Side-chain swaps in a nanobody against an FeS cluster biogenesis protein

The target is an FeS cluster biogenesis domain-containing protein from Micrococcales.

Target sequence: MLTLTENASTAVRDLTSRAGLPDSGGLRIAESEQQLGSFELALVPEAVPGDEVIDSSGATVFVSQQTSTLLSDLTLDADPSATGSPGFTLAPQQG

Starting nanobody, numbered sequentially along the chain: QVQLQESGGGLVQAGGSLRLSCAASGRTSSLNRMAWFRQTPGKEREFVAAIQLEYGLILYADSVKGRLTISRGNAKNTVSLQMNVLKPDDTAVYYCAAEDFSRIGEYDYWGQGTQVTVSS

Predicted structure:
Amino acid sequence: MLTLTENASTAVRDLTSRAGLPDSGGLRIAESEQQLGSFELALVPEAVPGDEVIDSSGATVFVSQQTSTLLSDLTLDADPSATGSPGFTLAPQQG
Amino acid sequence: QVQLQESGGGLVQAGGSLRLSCAASGRTSSLNRMAWFRQTPGKEREFVAAIQLEYGLILYADSVKGRLTISRGNAKNTVSLQMNVLKPDDTAVYYCAAEDFSRIGEYDYWGQGTQVTVSS
């Protein structure tokens, strides 16, 4: 299962709040349709049916069903101060 | 250190397309992300798009979403920016930038920039 650092949780909460999303909303990660093997981020008002839902410290992240296995060993990190240019990154989980 | 070289800029009419490329050379093994920024005279640099090289995580500025596409190139440590449906407001110097793993959140390496001019 994808995990979030505290920095990523803070960044997701900030983004969803600034976008005015409902409490059911969050950050969605899905494989890019244009570039196989790449992932795109989107703010969404609710999960897509079949999404994996990850709640971490008040942050909600959705992972598309087809992407869930690809991210299962990874952690989402971020620079929480990067409000205009989010610094989200993926890294291996500490095993 | 790391050197970044942009190419592909030029003059294009509104509604047209350009493809920018950037290649990183030197000590590139520690690079985390490569990104495109743009700047018009008298304004601060504006983030356009970034991609994490290892995992392909893509980030876009809201202002360019849907029109500009960042991708990893065929060559290692190369990124491209496909620019479609260009508008005069897209006129700027486009800079390639790279982020090292040791300084997440910081773009320490910058190219010299390539001019994109969109005429109406």
């Amino acid at each position: 299962m994808l995990t979030l650092t505290e920095n990523a949780s803070t960044a997701v909460r900030d983004l969803t709040s600034r976008a005015g999303l409902p409490d059911s909303g969050g950050l969605r990660i899905a494989e890019s349709e244009q570039q196989l093997g790449s992932f795109e981020l989107a703010l969404v008002p609710e999960a897509v049916p079949g999404d994996e839902v990850i709640d971490s410290s008040g942050a909600t992240v959705f992972v598309s069903q087809q992407t869930s296995t690809l991210l299962s060993d990874l952690t989402l990190d971020a620079d929480p101060s990067a409000t205009g240019s989010p610094g989200f990154t993926l890294a291996p989980q500490q095993g | 250190q790391v050197q970044l070289q942009e190419s592909g800029g030029g003059l294009v009419q509104a509604g047209g397309s350009l493809r920018l490329s950037c290649a990183a050379s030197g000590r590139t093994s520690s690079l985390n992300r490569m990104a495109w920024f743009r700047q018009t005279p008298g304004k601060e640099r504006e983030f356009v798009a970034a991609i994490q090289l290892e995992y392909g995580l893509i980030l876009y500025a809201d202002s360019v979403k849907g029109r500009l596409t960042i991708s990893r190139g065929n060559a290692k440590n190369t990124v491209s920016l496909q620019m479609n449906v260009l508008k005069p407001d897209d006129t700027a110097v486009y800079y390639c930038a790279a982020e090292d793993f040791s300084r997440i959140g910081e773009y320490d390496y910058w190219g010299q920039g390539t001019q994109v001019t969109v005429s109406s």

None of these binders has been made or assayed; all structures and binding effects are predictions.

1. Tyr55Phe removes the hydroxyl from a binder CDR2 ring that rests on target Leu74 and Leu90. The model predicts severely impaired binding, and the starting design stays. The variant cannot be placed reliably on the target. Phenylalanine could offer similar packing, so the contacts do not explain the loss.

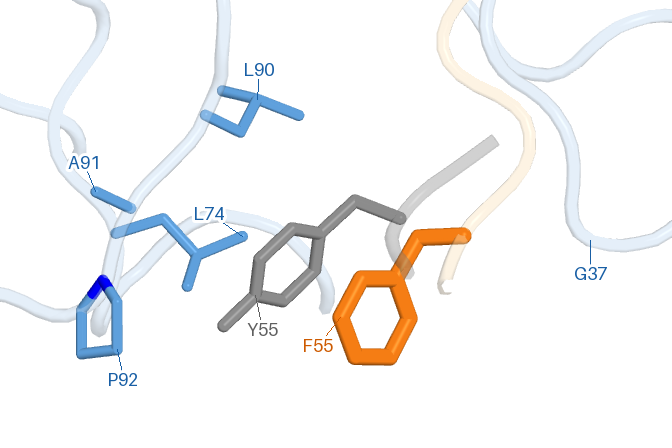
Tyr55Phe overlaid on the earlier pose, with the old side chain gray, the new one orange, and target residues including Leu74 and Leu90 blue. Here and below, any dashes link polar atoms that lie close in one sampled model; the discussion ignores those that don't recur across predictions.

2. Asn32Arg/Tyr55Phe/Ile58Leu combines that swap with changes to CDR1 Asn32, which grazes target Thr89, and CDR2 Ile58, which lies against target Ser38 and Glu40. With these in place, the binder is predicted to fall far short of the starting design, which is retained. No dependable pose emerges. Tyr55Phe may be enough to account for this.

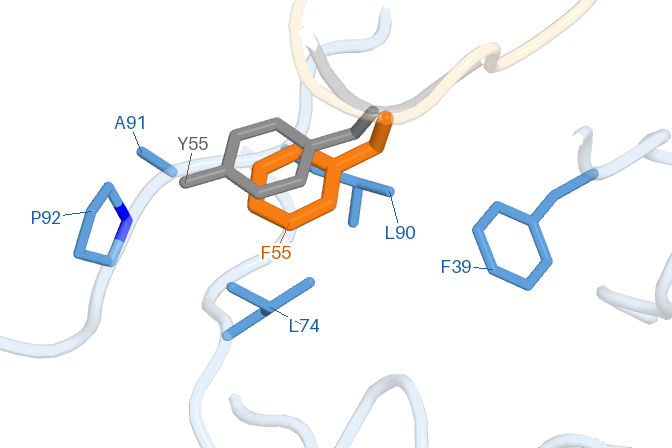
Tyr55Phe from this variant, overlaid on the earlier pose near target Phe39, Leu74 and Leu90.

3. Ile58Leu alone reshapes the side chain beside target Ser38 and Glu40, where the binder backbone hydrogen-bonds to that of target Phe39. The variant is predicted to be a better binder and becomes the best design so far. Leu58 keeps the backbone bond and packs against Ser38 and Phe39, although binder Arg72 loses its hydrogen bonds to target Gly37 and Ser38. Moving the side-chain branch away from the backbone may ease the fit against this strand.

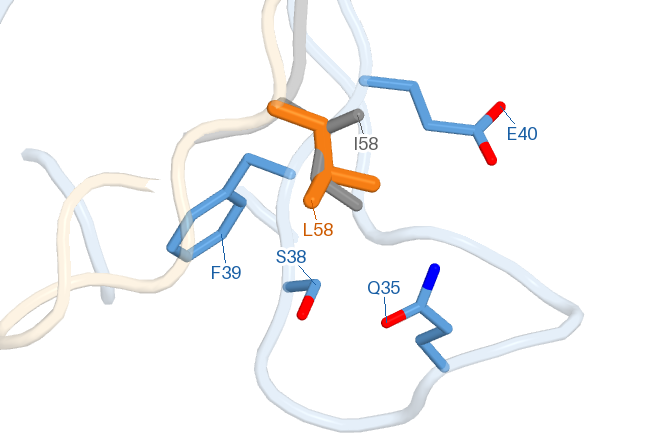
Ile58Leu beside target Ser38, Phe39 and Glu40.

4. Ile104Arg puts a positive charge at a CDR3 position that only brushes target Asp79. The model predicts improved binding, and the swap is carried forward. Arg104 forms a salt bridge with target Asp77. A long, basic side chain probably suits this acidic patch better than a short hydrocarbon.

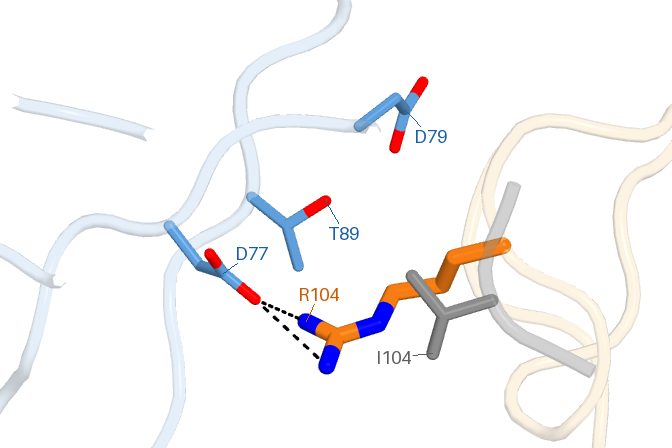
Ile104Arg near target Asp77, Asp79 and Thr89.

5. Leu57Phe/Leu58Tyr/Leu59Lys changes consecutive CDR2 leucines. Leu57 nestles among target Phe39, Leu41, Phe88, Thr89 and Leu90, Leu58 meets target Ser38 and Phe39, and Leu59 touches target Phe88. With these swaps, the binder is expected to badly underperform the best design so far, and they are dropped. Its position on the target becomes uncertain. Crowding by the rings or a charge near nonpolar surface could be responsible.

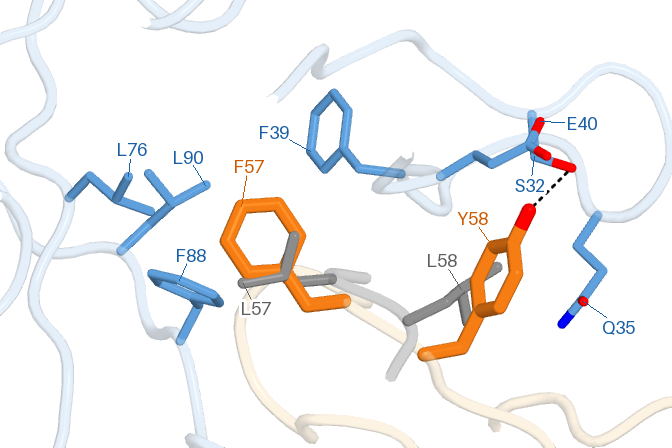
Leu57Phe and Leu58Tyr with target Phe39, Glu40, Phe88 and Leu90.

6. Asn32His/Leu59Trp/Asp100Thr alters every CDR. Asn32 skims target Thr89, Leu59 leans on target Phe88, and Asp100 has no steady partner. The variant is a better predicted binder and becomes the best design so far. His32 packs against Thr89 and hydrogen-bonds to it, Trp59 reaches target Leu15, Leu27 and Leu41, and Thr100 stays unengaged. Binder Leu58 adds packing with target Glu40 and a backbone bond to Leu41, while framework Phe47 meets target Ser85. Greater hydrophobic burial and new hydrogen bonding may both help, but no swap can be credited alone.

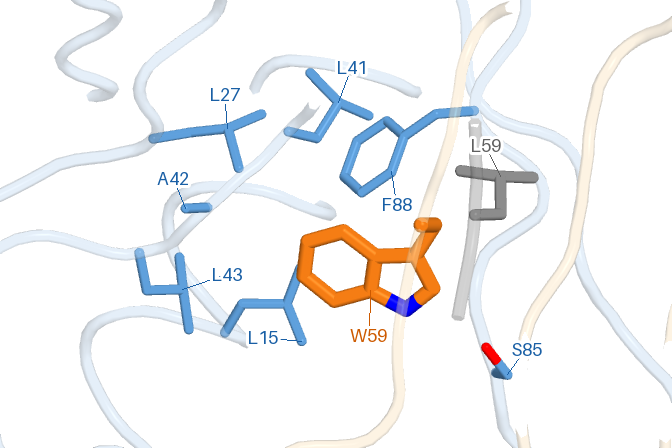
Leu59Trp among target Leu15, Leu27, Leu41 and Phe88.

7. Phe101Tyr adds a hydroxyl to a CDR3 residue with no lasting target contact. The model predicts essentially unaltered binding, so Phe101 stays. Tyrosine finds no partner either, which probably explains the indifference.

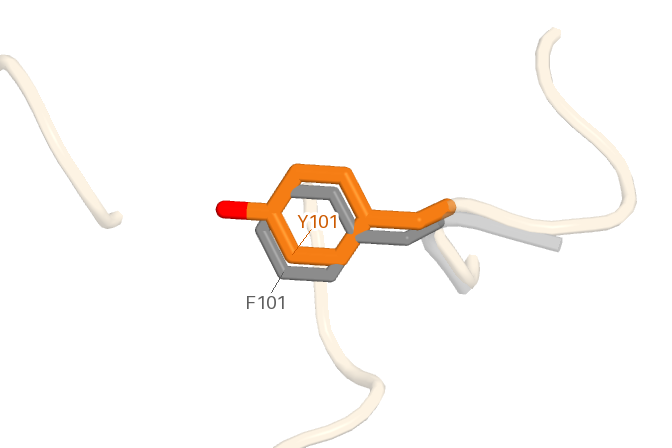
Phe101Tyr, with no target residue near enough to draw.

8. His32Arg/Tyr55Phe/Gly56Leu replaces the histidine bonded to target Thr89, the tyrosine on target Leu74 and Leu90, and a CDR2 glycine whose backbone pairs with target Phe39. With these in place, the binder is predicted to underperform the best design so far, and none is kept. Arg32 trades Thr89 for a salt bridge with target Asp79, Phe55 extends its packing to target Ala91 and Pro92, and Leu56 adds contact with target Ser38. Binder Arg33 loses its hydrogen bond to Thr89, and Arg104 its packing on Asp79. These losses may outweigh the gains, though in this setting Phe55 does allow a defined pose.

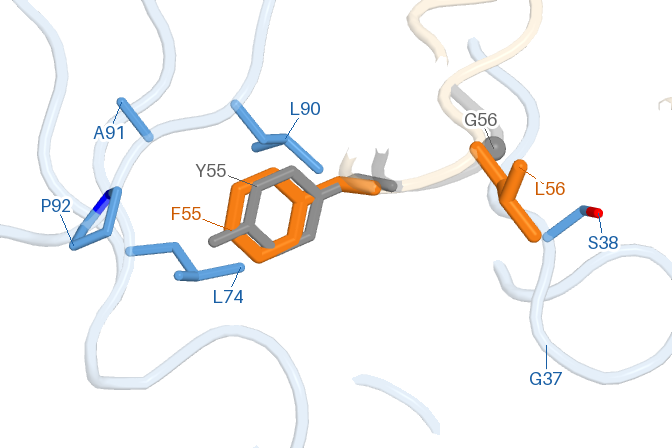
Tyr55Phe and Gly56Leu near target Ser38, Leu74, Leu90 and Pro92.

9. Leu57Gly deletes the binder side chain seated among target Phe39, Leu41, Phe88, Thr89 and Leu90. The variant is predicted to be a far worse binder than the best design so far and is set aside. Gly57 makes only glancing contacts, although binder Tyr55 gains target Ala91 and Pro92. The swap probably leaves a hydrophobic hollow unfilled.

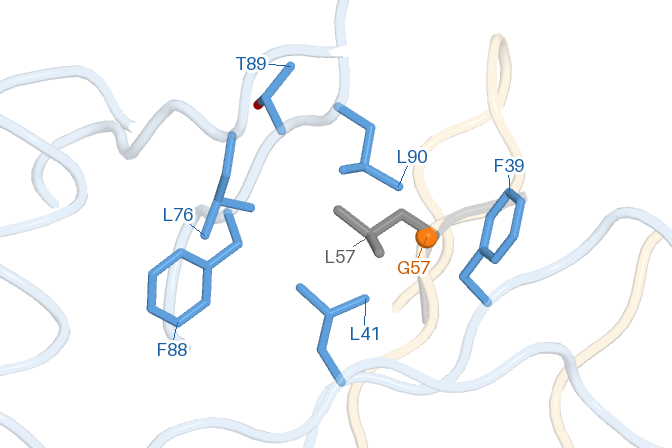
Leu57Gly facing target Phe39, Leu41, Phe88 and Leu90.

10. Arg104Tyr replaces the CDR3 arginine, which by now forms salt bridges with target Asp77 and Asp79. The model predicts impaired binding, so arginine remains. Tyr104 scarcely reaches Asp79, supporting the inference that charge matters more than bulk here.

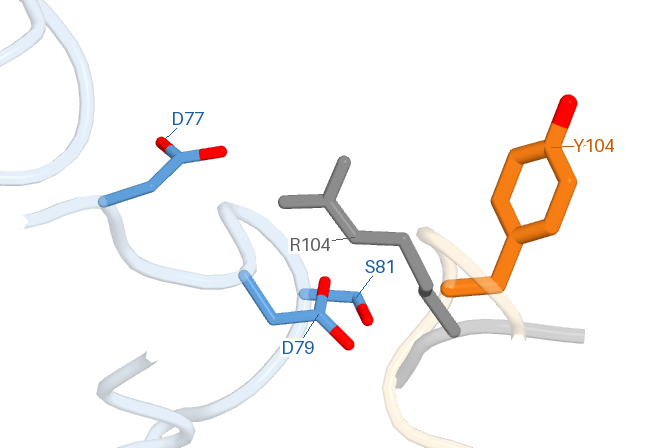
Arg104Tyr near target Asp77, Asp79 and Ser81.

11. Leu57Pro puts a rigid ring in place of the binder leucine that spans target Phe39, Leu41 and Phe88 through Leu90. With proline there, the binder is expected to trail the best design so far by a wide margin, and leucine stays. Pro57 retains only Leu90, while binder Tyr55 gains target Pro92 and Arg72 bonds to target Ser38. Like glycine, proline seems too short to fill the hollow, and it may also strain the backbone.

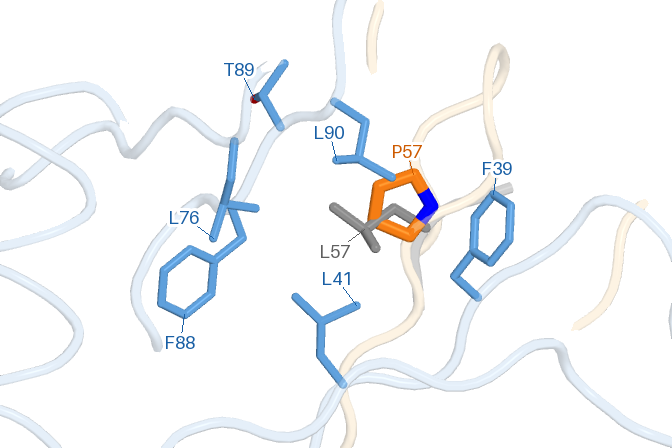
Leu57Pro facing target Phe39, Leu41, Phe88 and Leu90.

12. Leu58Met places an unbranched chain where the binder lies along target Ser38, Phe39 and Glu40. The variant is predicted to be about as good a binder as the best design so far, which is unchanged. Met58 preserves the packing and the backbone bonds to target Phe39 and Leu41, and binder Arg72 gains a hydrogen bond to Ser38. A flexible nonpolar chain of similar size apparently does the same job.

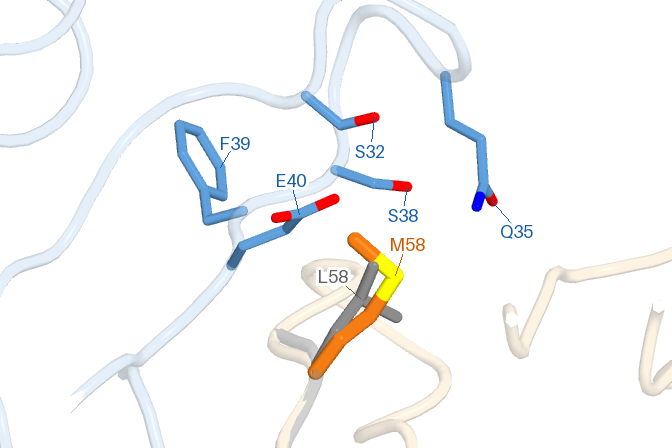
Leu58Met beside target Ser38, Phe39 and Glu40.

13. Tyr55Trp/Gly56Tyr/Leu58Pro enlarges the binder ring on target Leu74 and Leu90 and changes the residues whose backbones pair with target Phe39 and Leu41. The model predicts greatly impaired binding, and the variant is discarded. It has no well-defined pose. Proline lacks the amide hydrogen used in strand pairing, and the larger rings may clash, but these effects cannot be separated.

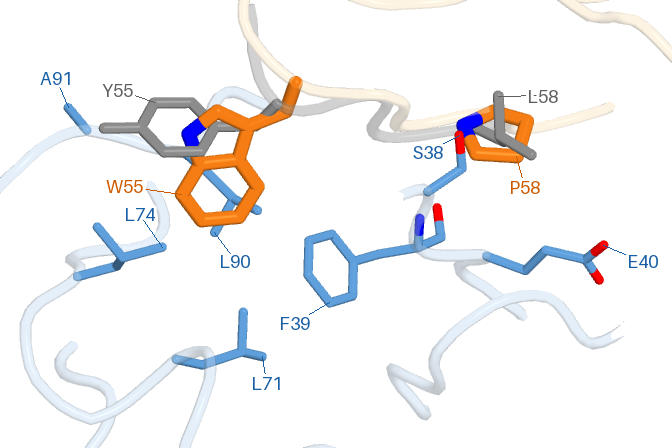
Tyr55Trp and Leu58Pro overlaid on the earlier pose near target Phe39, Glu40, Leu74 and Leu90.

14. Gly56Asp/Leu57Tyr/Gly105Leu changes the glycine paired with target Phe39, the leucine in the hydrophobic hollow, and a CDR3 glycine that skirts target Asp79 through Ala82. With these swaps, the binder is predicted to fall far below the best design so far, and none is adopted. No trustworthy placement results. Tyrosine may be too large and polar for the hollow, though either glycine swap could also contribute.

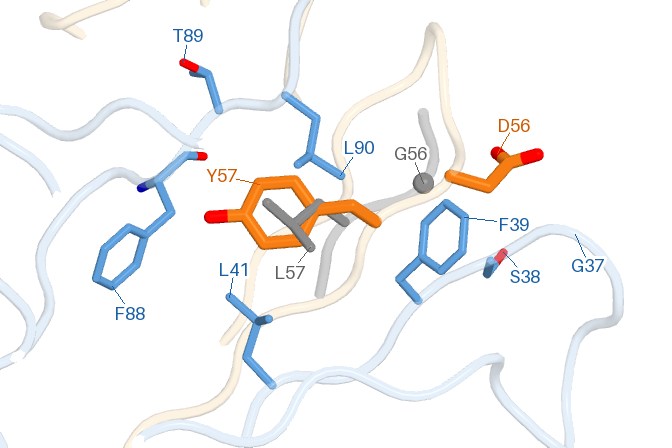
Leu57Tyr and Gly56Asp with target Ser38, Phe39, Leu41 and Phe88.

15. Gly56Pro stiffens the binder backbone where it bonds to target Phe39. The variant is a worse predicted binder than the best design so far, so glycine stays. Pro56 keeps that bond and touches target Ser38, and binder Tyr55 gains target Pro92. However, binder Arg33 loses its bond to the target Gly87 backbone, and Gln52 its packing on target Leu90. Glycine's flexibility may help the surrounding residues settle.

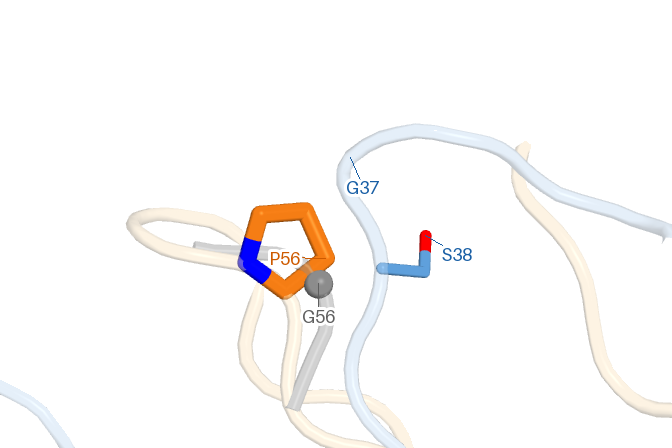
Gly56Pro next to target Gly37 and Ser38.

16. Leu58Asn makes the binder side chain on target Ser38, Phe39 and Glu40 polar. The model predicts impaired binding, and leucine is kept. Asn58 maintains the backbone pairing and adds a hydrogen bond to the Phe39 backbone, but packs only against Glu40. Binder Trp59, Tyr60 and Arg72 gain contacts with target Leu43, Glu40 and Gly37, respectively. Lost nonpolar packing and the cost of desolvating an amide may outweigh these additions.

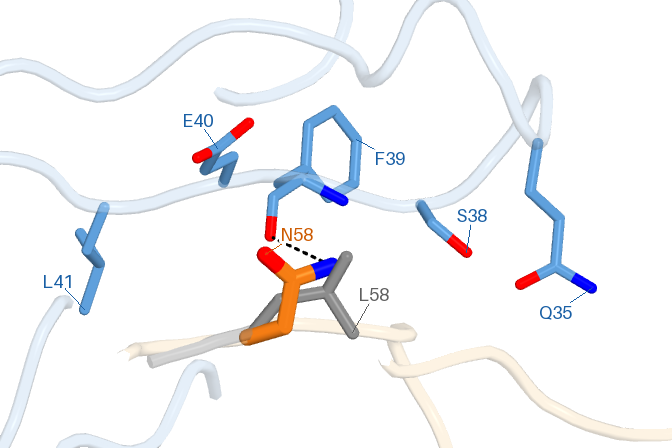
Leu58Asn beside target Ser38, Phe39, Glu40 and Leu41.

17. Arg33Trp/Leu57Tyr/Glu106Tyr replaces the CDR1 arginine that hydrogen-bonds to target Gly87, Phe88 and Thr89, the leucine in the hollow, and a CDR3 glutamate without steady contacts. With these in place, the binder is expected to greatly underperform the best design so far, and they are dropped. Its pose is unresolved. Lost arginine bonds and an overfilled hollow are both plausible causes.

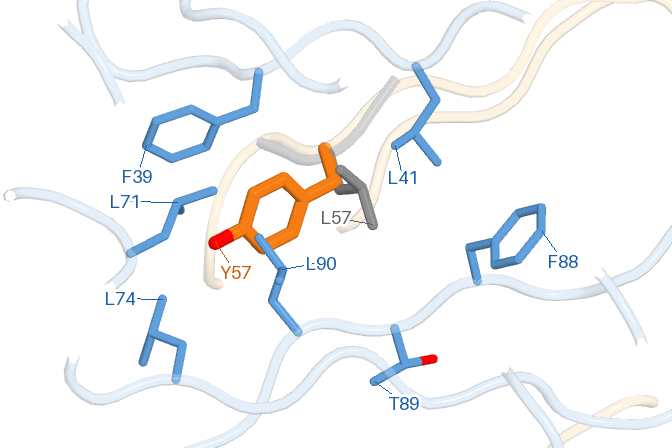
Leu57Tyr overlaid on the earlier pose among target Phe39, Leu41, Phe88 and Leu90.

The best design overall carries Asn32His/Ile58Leu/Leu59Trp/Asp100Thr/Ile104Arg. It has a confidently modelled interface and is predicted to bind far better than the starting nanobody.

Final sequence: QVQLQESGGGLVQAGGSLRLSCAASGRTSSLHRMAWFRQTPGKEREFVAAIQLEYGLLWYADSVKGRLTISRGNAKNTVSLQMNVLKPDDTAVYYCAAETFSRRGEYDYWGQGTQVTVSS

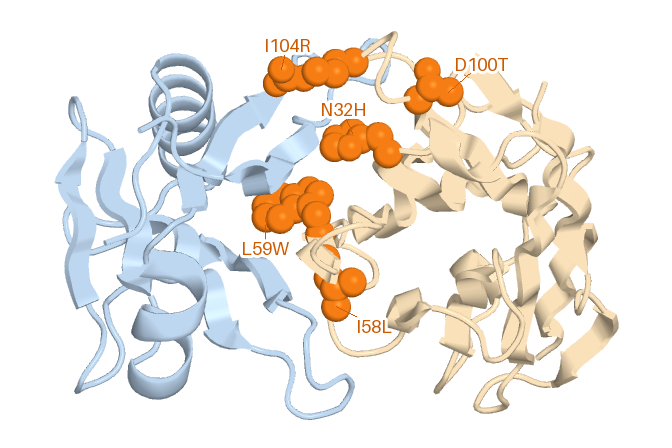
The final complex, with the target pale blue, the binder pale orange, and side chains that differ from the start as orange spheres.

The predictions favor a binder whose CDR2 pairs backbone to backbone with target Phe39 and Leu41 and covers the adjoining hydrophobic surface. That means flexible glycine at binder position 56, leucine filling the hollow at 57, and nonpolar leucine or methionine at 58, with Tyr55 resting on target Leu74 and Leu90. Trp59 against the target leucines and His32 on target Thr89 are favored as part of a combined change. Binder Arg33 and Gln52 supply hydrogen bonds along target Gly87 through Leu90, and position 104 calls for a positive side chain facing target Asp77 and Asp79.

The predictions disfavor shrinking binder Leu57, proline at 56 or 57, asparagine at 58, removing the Tyr55 hydroxyl, and giving up the charge at 104. Aromatic rings at 57 also look unpromising, although they appear only alongside other swaps.